User: How does the starting design sit on its target, a bacterial CRM domain-containing protein?
Target: MTLNKAQLKTLKQLSHHLEPIILMGGKGLTEAVHKEIDLALDSHELIKIKLSSKEKAEKELLAETICKKHDATLIAQIGHVITIYRKSQKPSDSEGA
Starting binder: ESFEEGLSEEEREAFREGLRLYRRFYRKIGLEPSAGIRSSVYAYFKNPKEFSSFIRYLREYLQ

Folding the sequences together gives this model.
């Protein structure tokens, strides 16, 4: 699924009101972190991740690696934090439709 | 139902309001909310320093 330009902008604005729910430790992007990311995306769709690296090139590589591995869209990257989005595979919420 | 277990009445009302607003927000921007949307709102409530700003943003957006 591809988000349009307006959706990307609005999700970026909303993301300012969320806390990072995944904090990468000194071991970096481990298999345990990947599993945590997958579960968080399936539960919440829009998540913030605090990256383990201070280096610009390494942060960009981490962001690219995470988004590619999890088929997620990069919403924002500010400092050591990225916000990513992936539609959940859970069925639609029919309540309030 | 399990999302409301152990919550005060004030917390339950805040959760229900957040869920109502978040569903409306999703649909207004053209996204289909999944069944997991309730757990998303619950997760945001468990981080209270951001919950009030989250609700305020949604209300302002939906005006």

Advisor: The binder's Tyr22, Phe25, Phe54 and Tyr57 gather around Leu14 on a target helix. Binder Tyr26 hydrogen-bonds to target Glu45, while binder Pro33 and Ala35 make backbone bonds to the target's tail at Asp93 and Pro91. All structures and binding changes here are model predictions, not observations.

User: What does phenylalanine in place of the binder's Tyr61 do?

Advisor: It is predicted to be neutral, so the baseline stays. Either ring rests on target Thr10, suggesting the hydroxyl adds little.

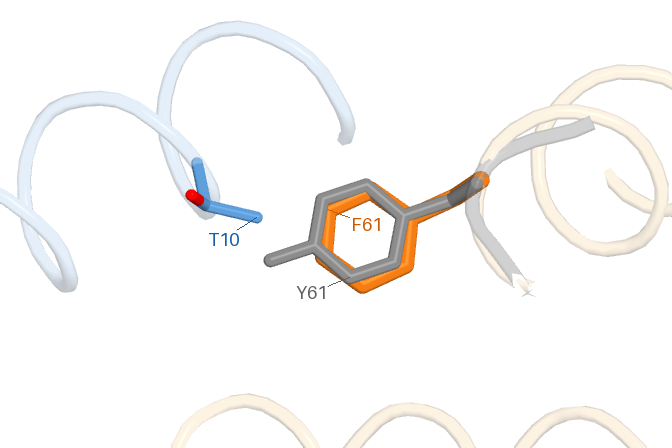
Phenylalanine in place of Tyr61 near target Thr10, with the old side chain gray, the new orange and target residues blue. Throughout, dashed lines are the polar contacts of just the one model drawn; the text counts only contacts that most of the models share.

User: And leucine in place of Ile37?

Advisor: This is predicted to be tolerated, without displacing the baseline. Isoleucine's contact with target Asp93 disappears, but a hydrocarbon against an acidic residue probably offers little.

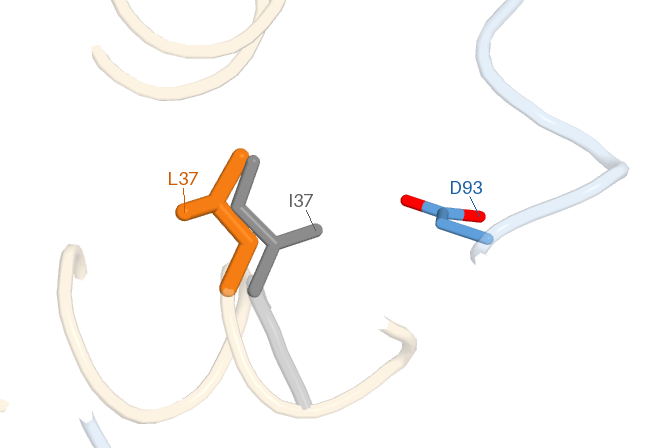
Leucine in place of Ile37, with target Asp93.

User: What about alanine in place of Gly36, asparagine in place of Glu50 and phenylalanine in place of Tyr61?

Advisor: Computed binding goes up, and this design becomes the baseline. In the binder's third helix, glycine only grazes the target, whereas alanine meets its His44 and Glu45. Asparagine removes a negative charge beside target Glu19, and phenylalanine keeps the Thr10 contact. Better packing and less repulsion are both plausible, but neither is tested alone.

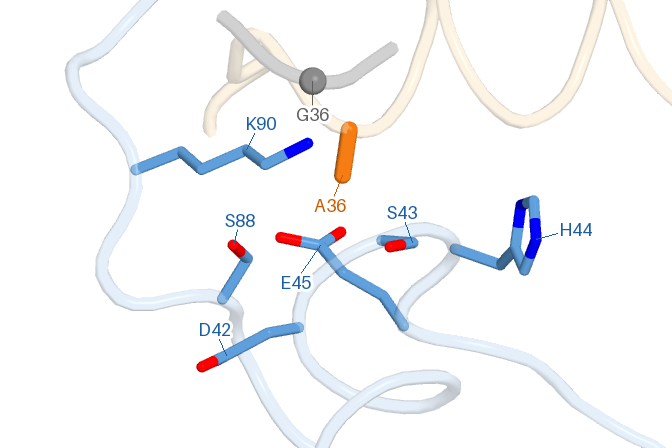
Alanine in place of Gly36, with target Asp42 through Glu45, Ser88 and Lys90.

User: Glutamine in place of Ala36, methionine in place of Ser39 and lysine in place of Leu58?

Advisor: These are predicted to be highly damaging, leaving no reliable binding arrangement. Longer side chains may crowd target Ser43, His44 and Glu45, where alanine and serine fit, or lysine may disturb the binder's core.

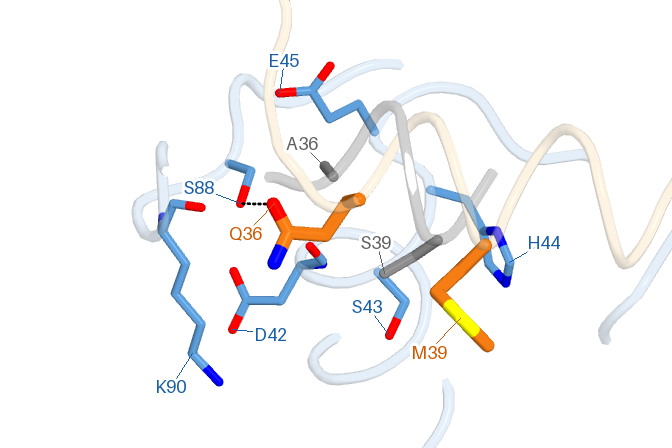
Glutamine in place of Ala36 and methionine in place of Ser39, near target Ser43, His44 and Glu45.

User: How about glutamine in place of Ile29, phenylalanine in place of Leu31 and phenylalanine in place of Ala36?

Advisor: Computed binding goes down sharply, and the binder's placement is uncertain. In the baseline, isoleucine covers target Thr10 and Leu11, and leucine meets Leu11 and Tyr85. Added polarity or bulk could spoil that fit, as could a ring at binder position 36.

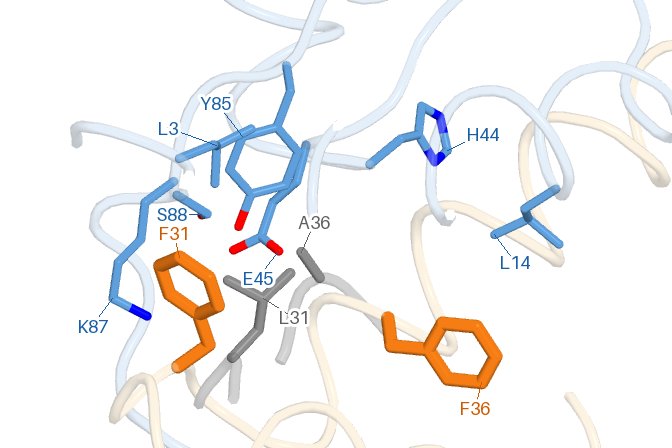
Phenylalanine in place of Leu31 and of Ala36, overlaid on the baseline pose near target His44, Glu45 and Tyr85.

User: Glutamine in place of Ser40?

Advisor: It is expected to reduce affinity. Serine hydrogen-bonds to both the side chain and backbone of target His44. Glutamine swaps the side-chain bond for one to target Leu46's backbone, and binder Leu31 leaves target Tyr85. The shorter residue seems to fit better.

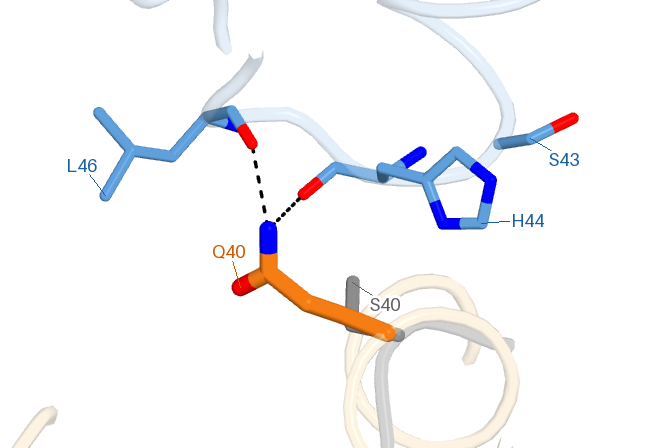
Glutamine in place of Ser40, with target Ser43, His44 and Leu46.

User: Phenylalanine in place of Tyr57?

Advisor: Computed binding is about unchanged, and the baseline holds. The hydrogen bond to target Gln13 goes, but the ring still lies against Gln13, Leu14 and His17, so packing probably matters more.

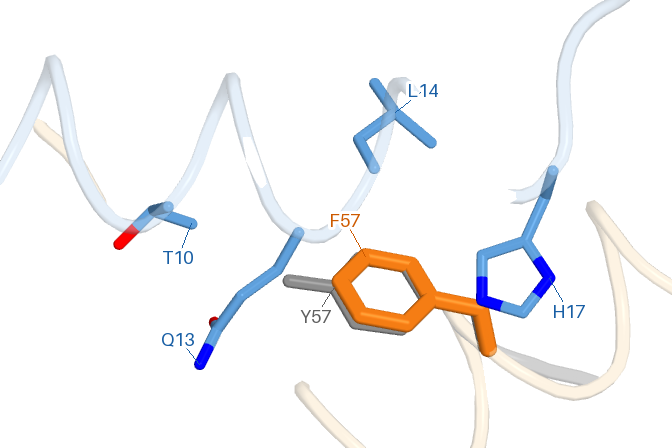
Phenylalanine in place of Tyr57, with target Thr10, Gln13, Leu14 and His17.

User: Valine in place of Leu58?

Advisor: The mutation is predicted to be deleterious. Both residues merely brush target Leu14, so contacts do not explain it. Valine may support the binder's fourth helix less well.

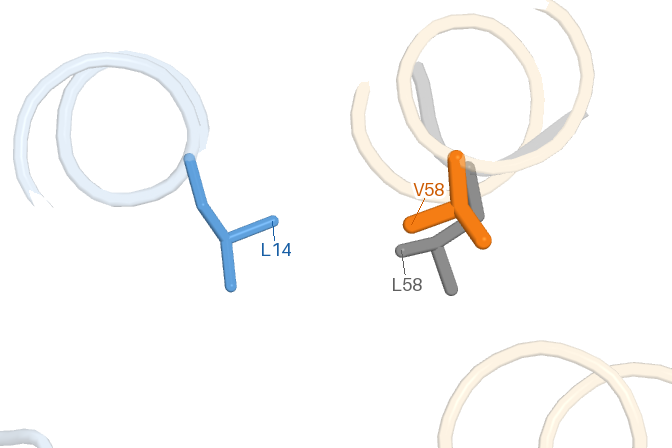
Valine in place of Leu58, with target Leu14.

User: What happens with lysine in place of Leu31?

Advisor: It is expected to reduce affinity greatly, and no dependable pose emerges. This loop leucine lies against target Leu11 and Tyr85, a hydrophobic spot where a charge is probably costly to bury.

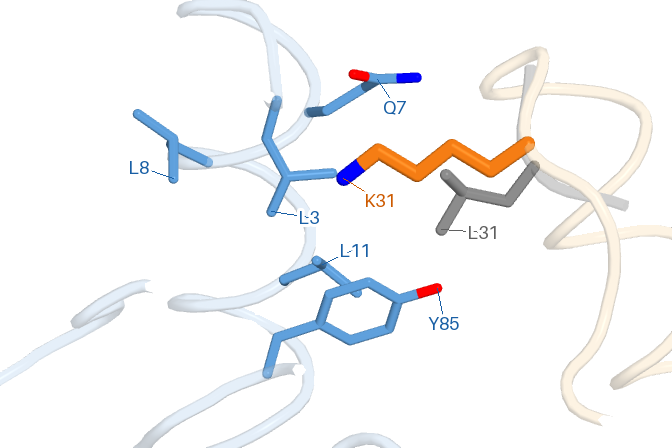
Lysine in place of Leu31, overlaid on the baseline pose near target Leu3, Leu11 and Tyr85.

User: Leucine in place of Phe54?

Advisor: Computed binding goes down. Leucine still reaches target Leu14, but binder Leu31 loses target Tyr85, and binder Ala36 and Ser40 lose contacts with target His44. The larger ring may help seat the whole binder.

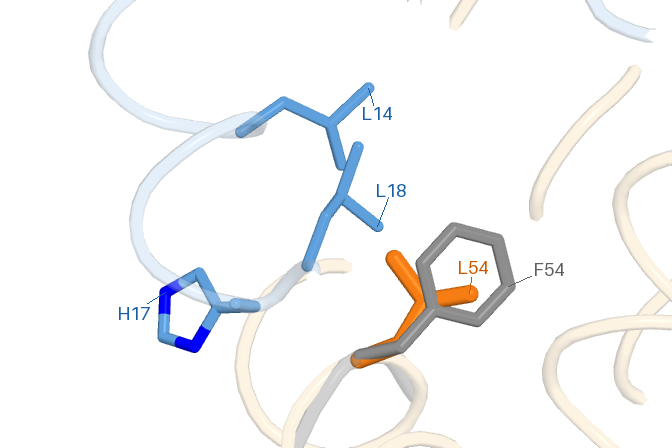
Leucine in place of Phe54, with target Leu14, His17 and Leu18.

User: Leucine in place of Ala43?

Advisor: This is predicted to be beneficial and joins the baseline. Alanine scarcely reaches target His44, while leucine nestles against both His44 and Ile21, apparently filling spare room with hydrophobic contact.

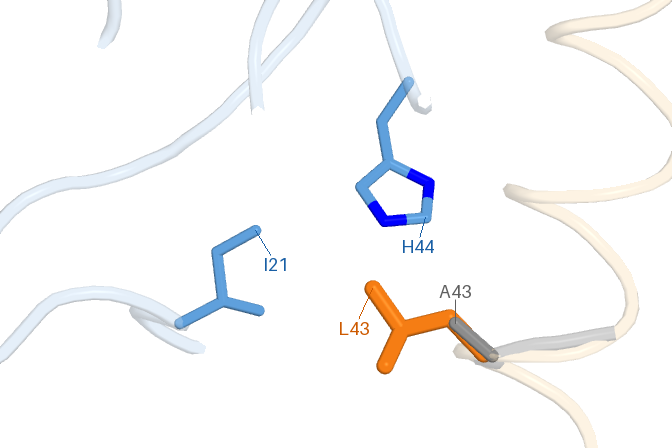
Leucine in place of Ala43, with target Ile21 and His44.

User: Tryptophan in place of Arg27, leucine in place of Ala35 and leucine in place of Ser40?

Advisor: Together they are predicted to be strongly deleterious. Arginine's faint contact with target Glu95 vanishes, although binder Leu35 touches more of the target's tail. Binder Leu40 cannot make serine's hydrogen bonds to target His44, a plausible but unproven cause.

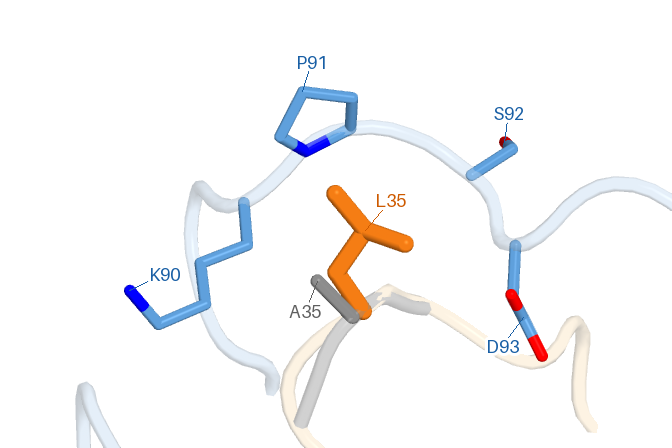
Leucine in place of Ala35, with target Lys90 through Asp93.

User: Phenylalanine in place of Arg24?

Advisor: Computed binding goes down steeply. Neither residue touches the target consistently, so the contacts offer no explanation.

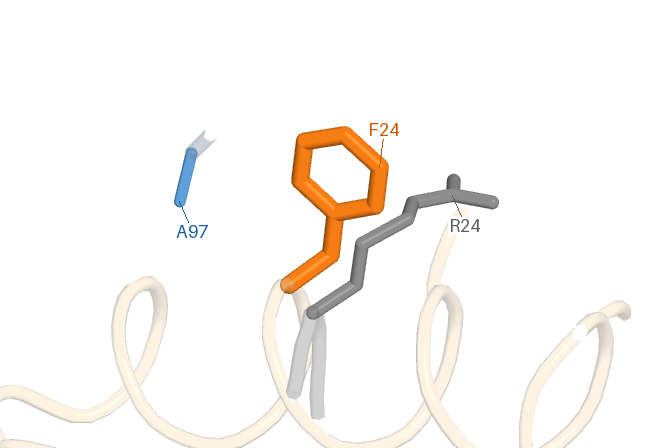
Phenylalanine in place of Arg24, with target Ala97.

User: Alanine in place of Ser34, tyrosine in place of Ser53 and arginine in place of Tyr57?

Advisor: The combination is predicted to be very damaging. The serines' hydrogen bonds to target Glu45 and His17 are lost, though the new tyrosine meets target His16 and His17 and bonds to Gln13's backbone. Arginine gives up the ring's broad contact and only skims target Leu14. Any of these could contribute.

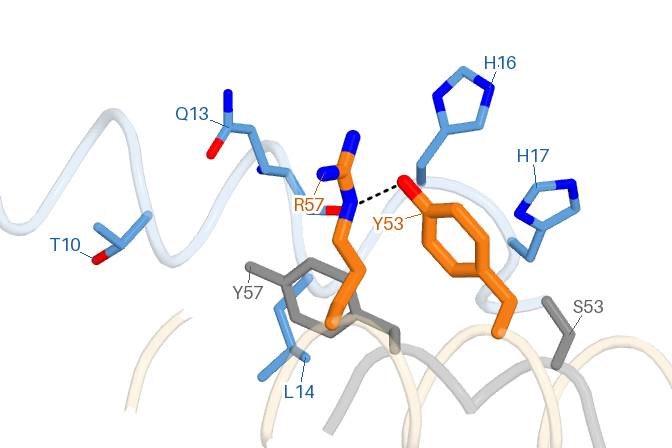
Arginine in place of Tyr57 and tyrosine in place of Ser53, near target Gln13, Leu14, His16 and His17.

User: Histidine in place of Arg24, alanine in place of Glu32 and glutamine in place of Ala35?

Advisor: This design is predicted to be neutral and is not adopted. Histidine stays clear of the target, and the glutamate's contacts are marginal in the baseline. Glutamine keeps touching target Lys90 but loses the backbone bond to Pro91, suggesting some latitude along the tail.

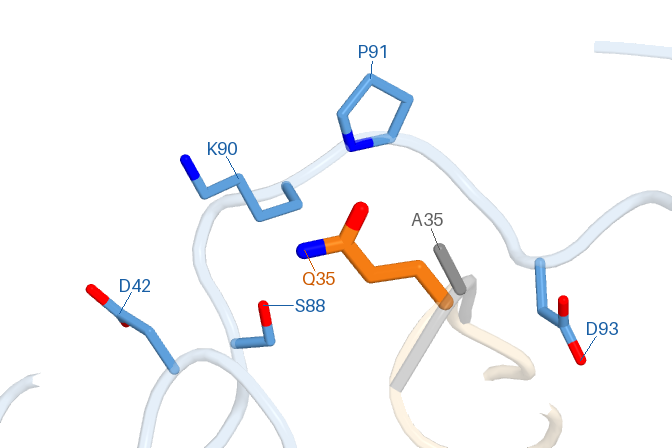
Glutamine in place of Ala35, near target Lys90, Pro91 and Asp93.

User: Leucine in place of Phe25?

Advisor: It is expected to enhance affinity and enters the baseline. Both side chains contact target Thr10 and Leu14. Elsewhere some packing is lost, but binder Ile29 gains packing against target Gln7, and binder Ser39 gains hydrogen bonds to target Ser43 and His44. The smaller residue may let the binder settle differently.

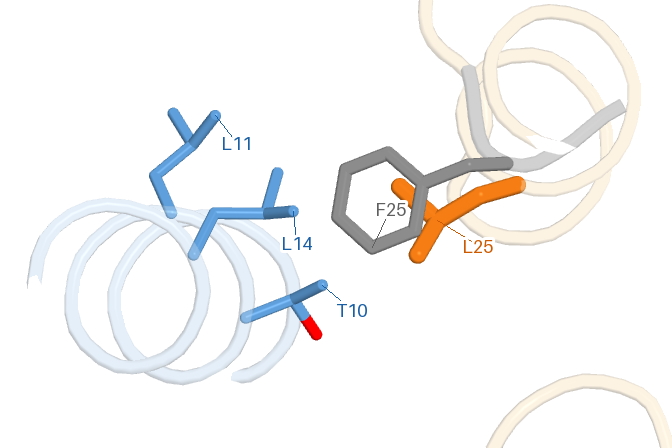
Leucine in place of Phe25, with target Thr10, Leu11 and Leu14.

User: Lysine in place of Glu32, glutamate in place of Ala35 and histidine in place of Tyr44?

Advisor: Computed binding goes down substantially. Lysine loses the hydrogen bond to target Ser92 seen in this baseline, while the new glutamate stays against target Lys90 and Pro91. Histidine keeps tyrosine's contact with target Leu18 but not His17, and binder Ser53 also lets go of His17. The blame cannot be divided.

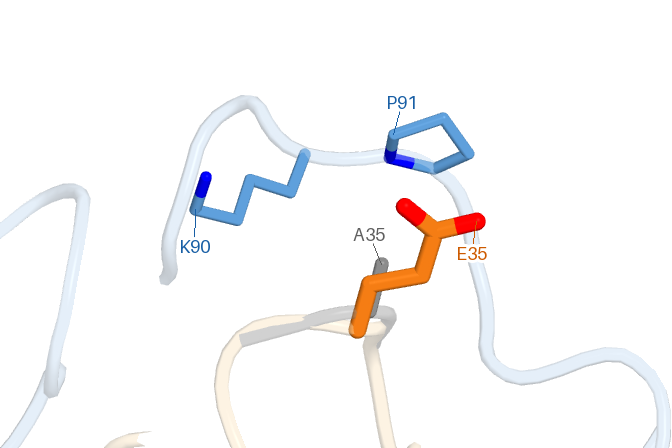
Glutamate in place of Ala35, with target Lys90 and Pro91.

User: Which design is best overall?

Advisor: The one carrying Leu25, Ala36, Leu43, Asn50 and Phe61. It has a confidently modelled interface and is predicted to bind far better than the start.
Final binder: ESFEEGLSEEEREAFREGLRLYRRLYRKIGLEPSAAIRSSVYLYFKNPKNFSSFIRYLREFLQ

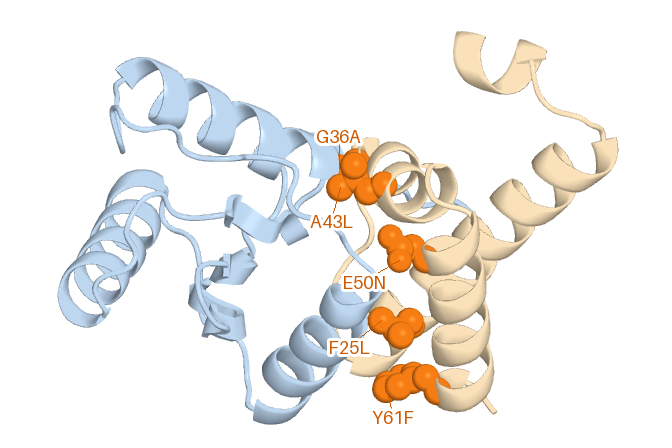
The final complex, with the target pale blue, the binder pale orange and changed side chains as orange spheres.

User: So what does this target want?

Advisor: The predictions favor hydrophobic cover around the target's Thr10, Leu11 and Leu14, supplied by binder Leu25, Ile29, Leu31 and rings at 54 and 57. Hydroxyls at binder positions 57 and 61 appear optional. Around target His44, they favor leucine at binder position 43, also reaching target Ile21, and serine at 40. Small residues at binder positions 36 and 39, neutral Asn50 beside target Glu19 and the binder's Tyr44 also seem suitable, though they are varied only in combinations.

On the binder, the predictions argue against lysine at 31, longer side chains at 40, leucine at 54, valine at 58 and phenylalanine at 24. Those last two show that residues with little or no target contact can still matter.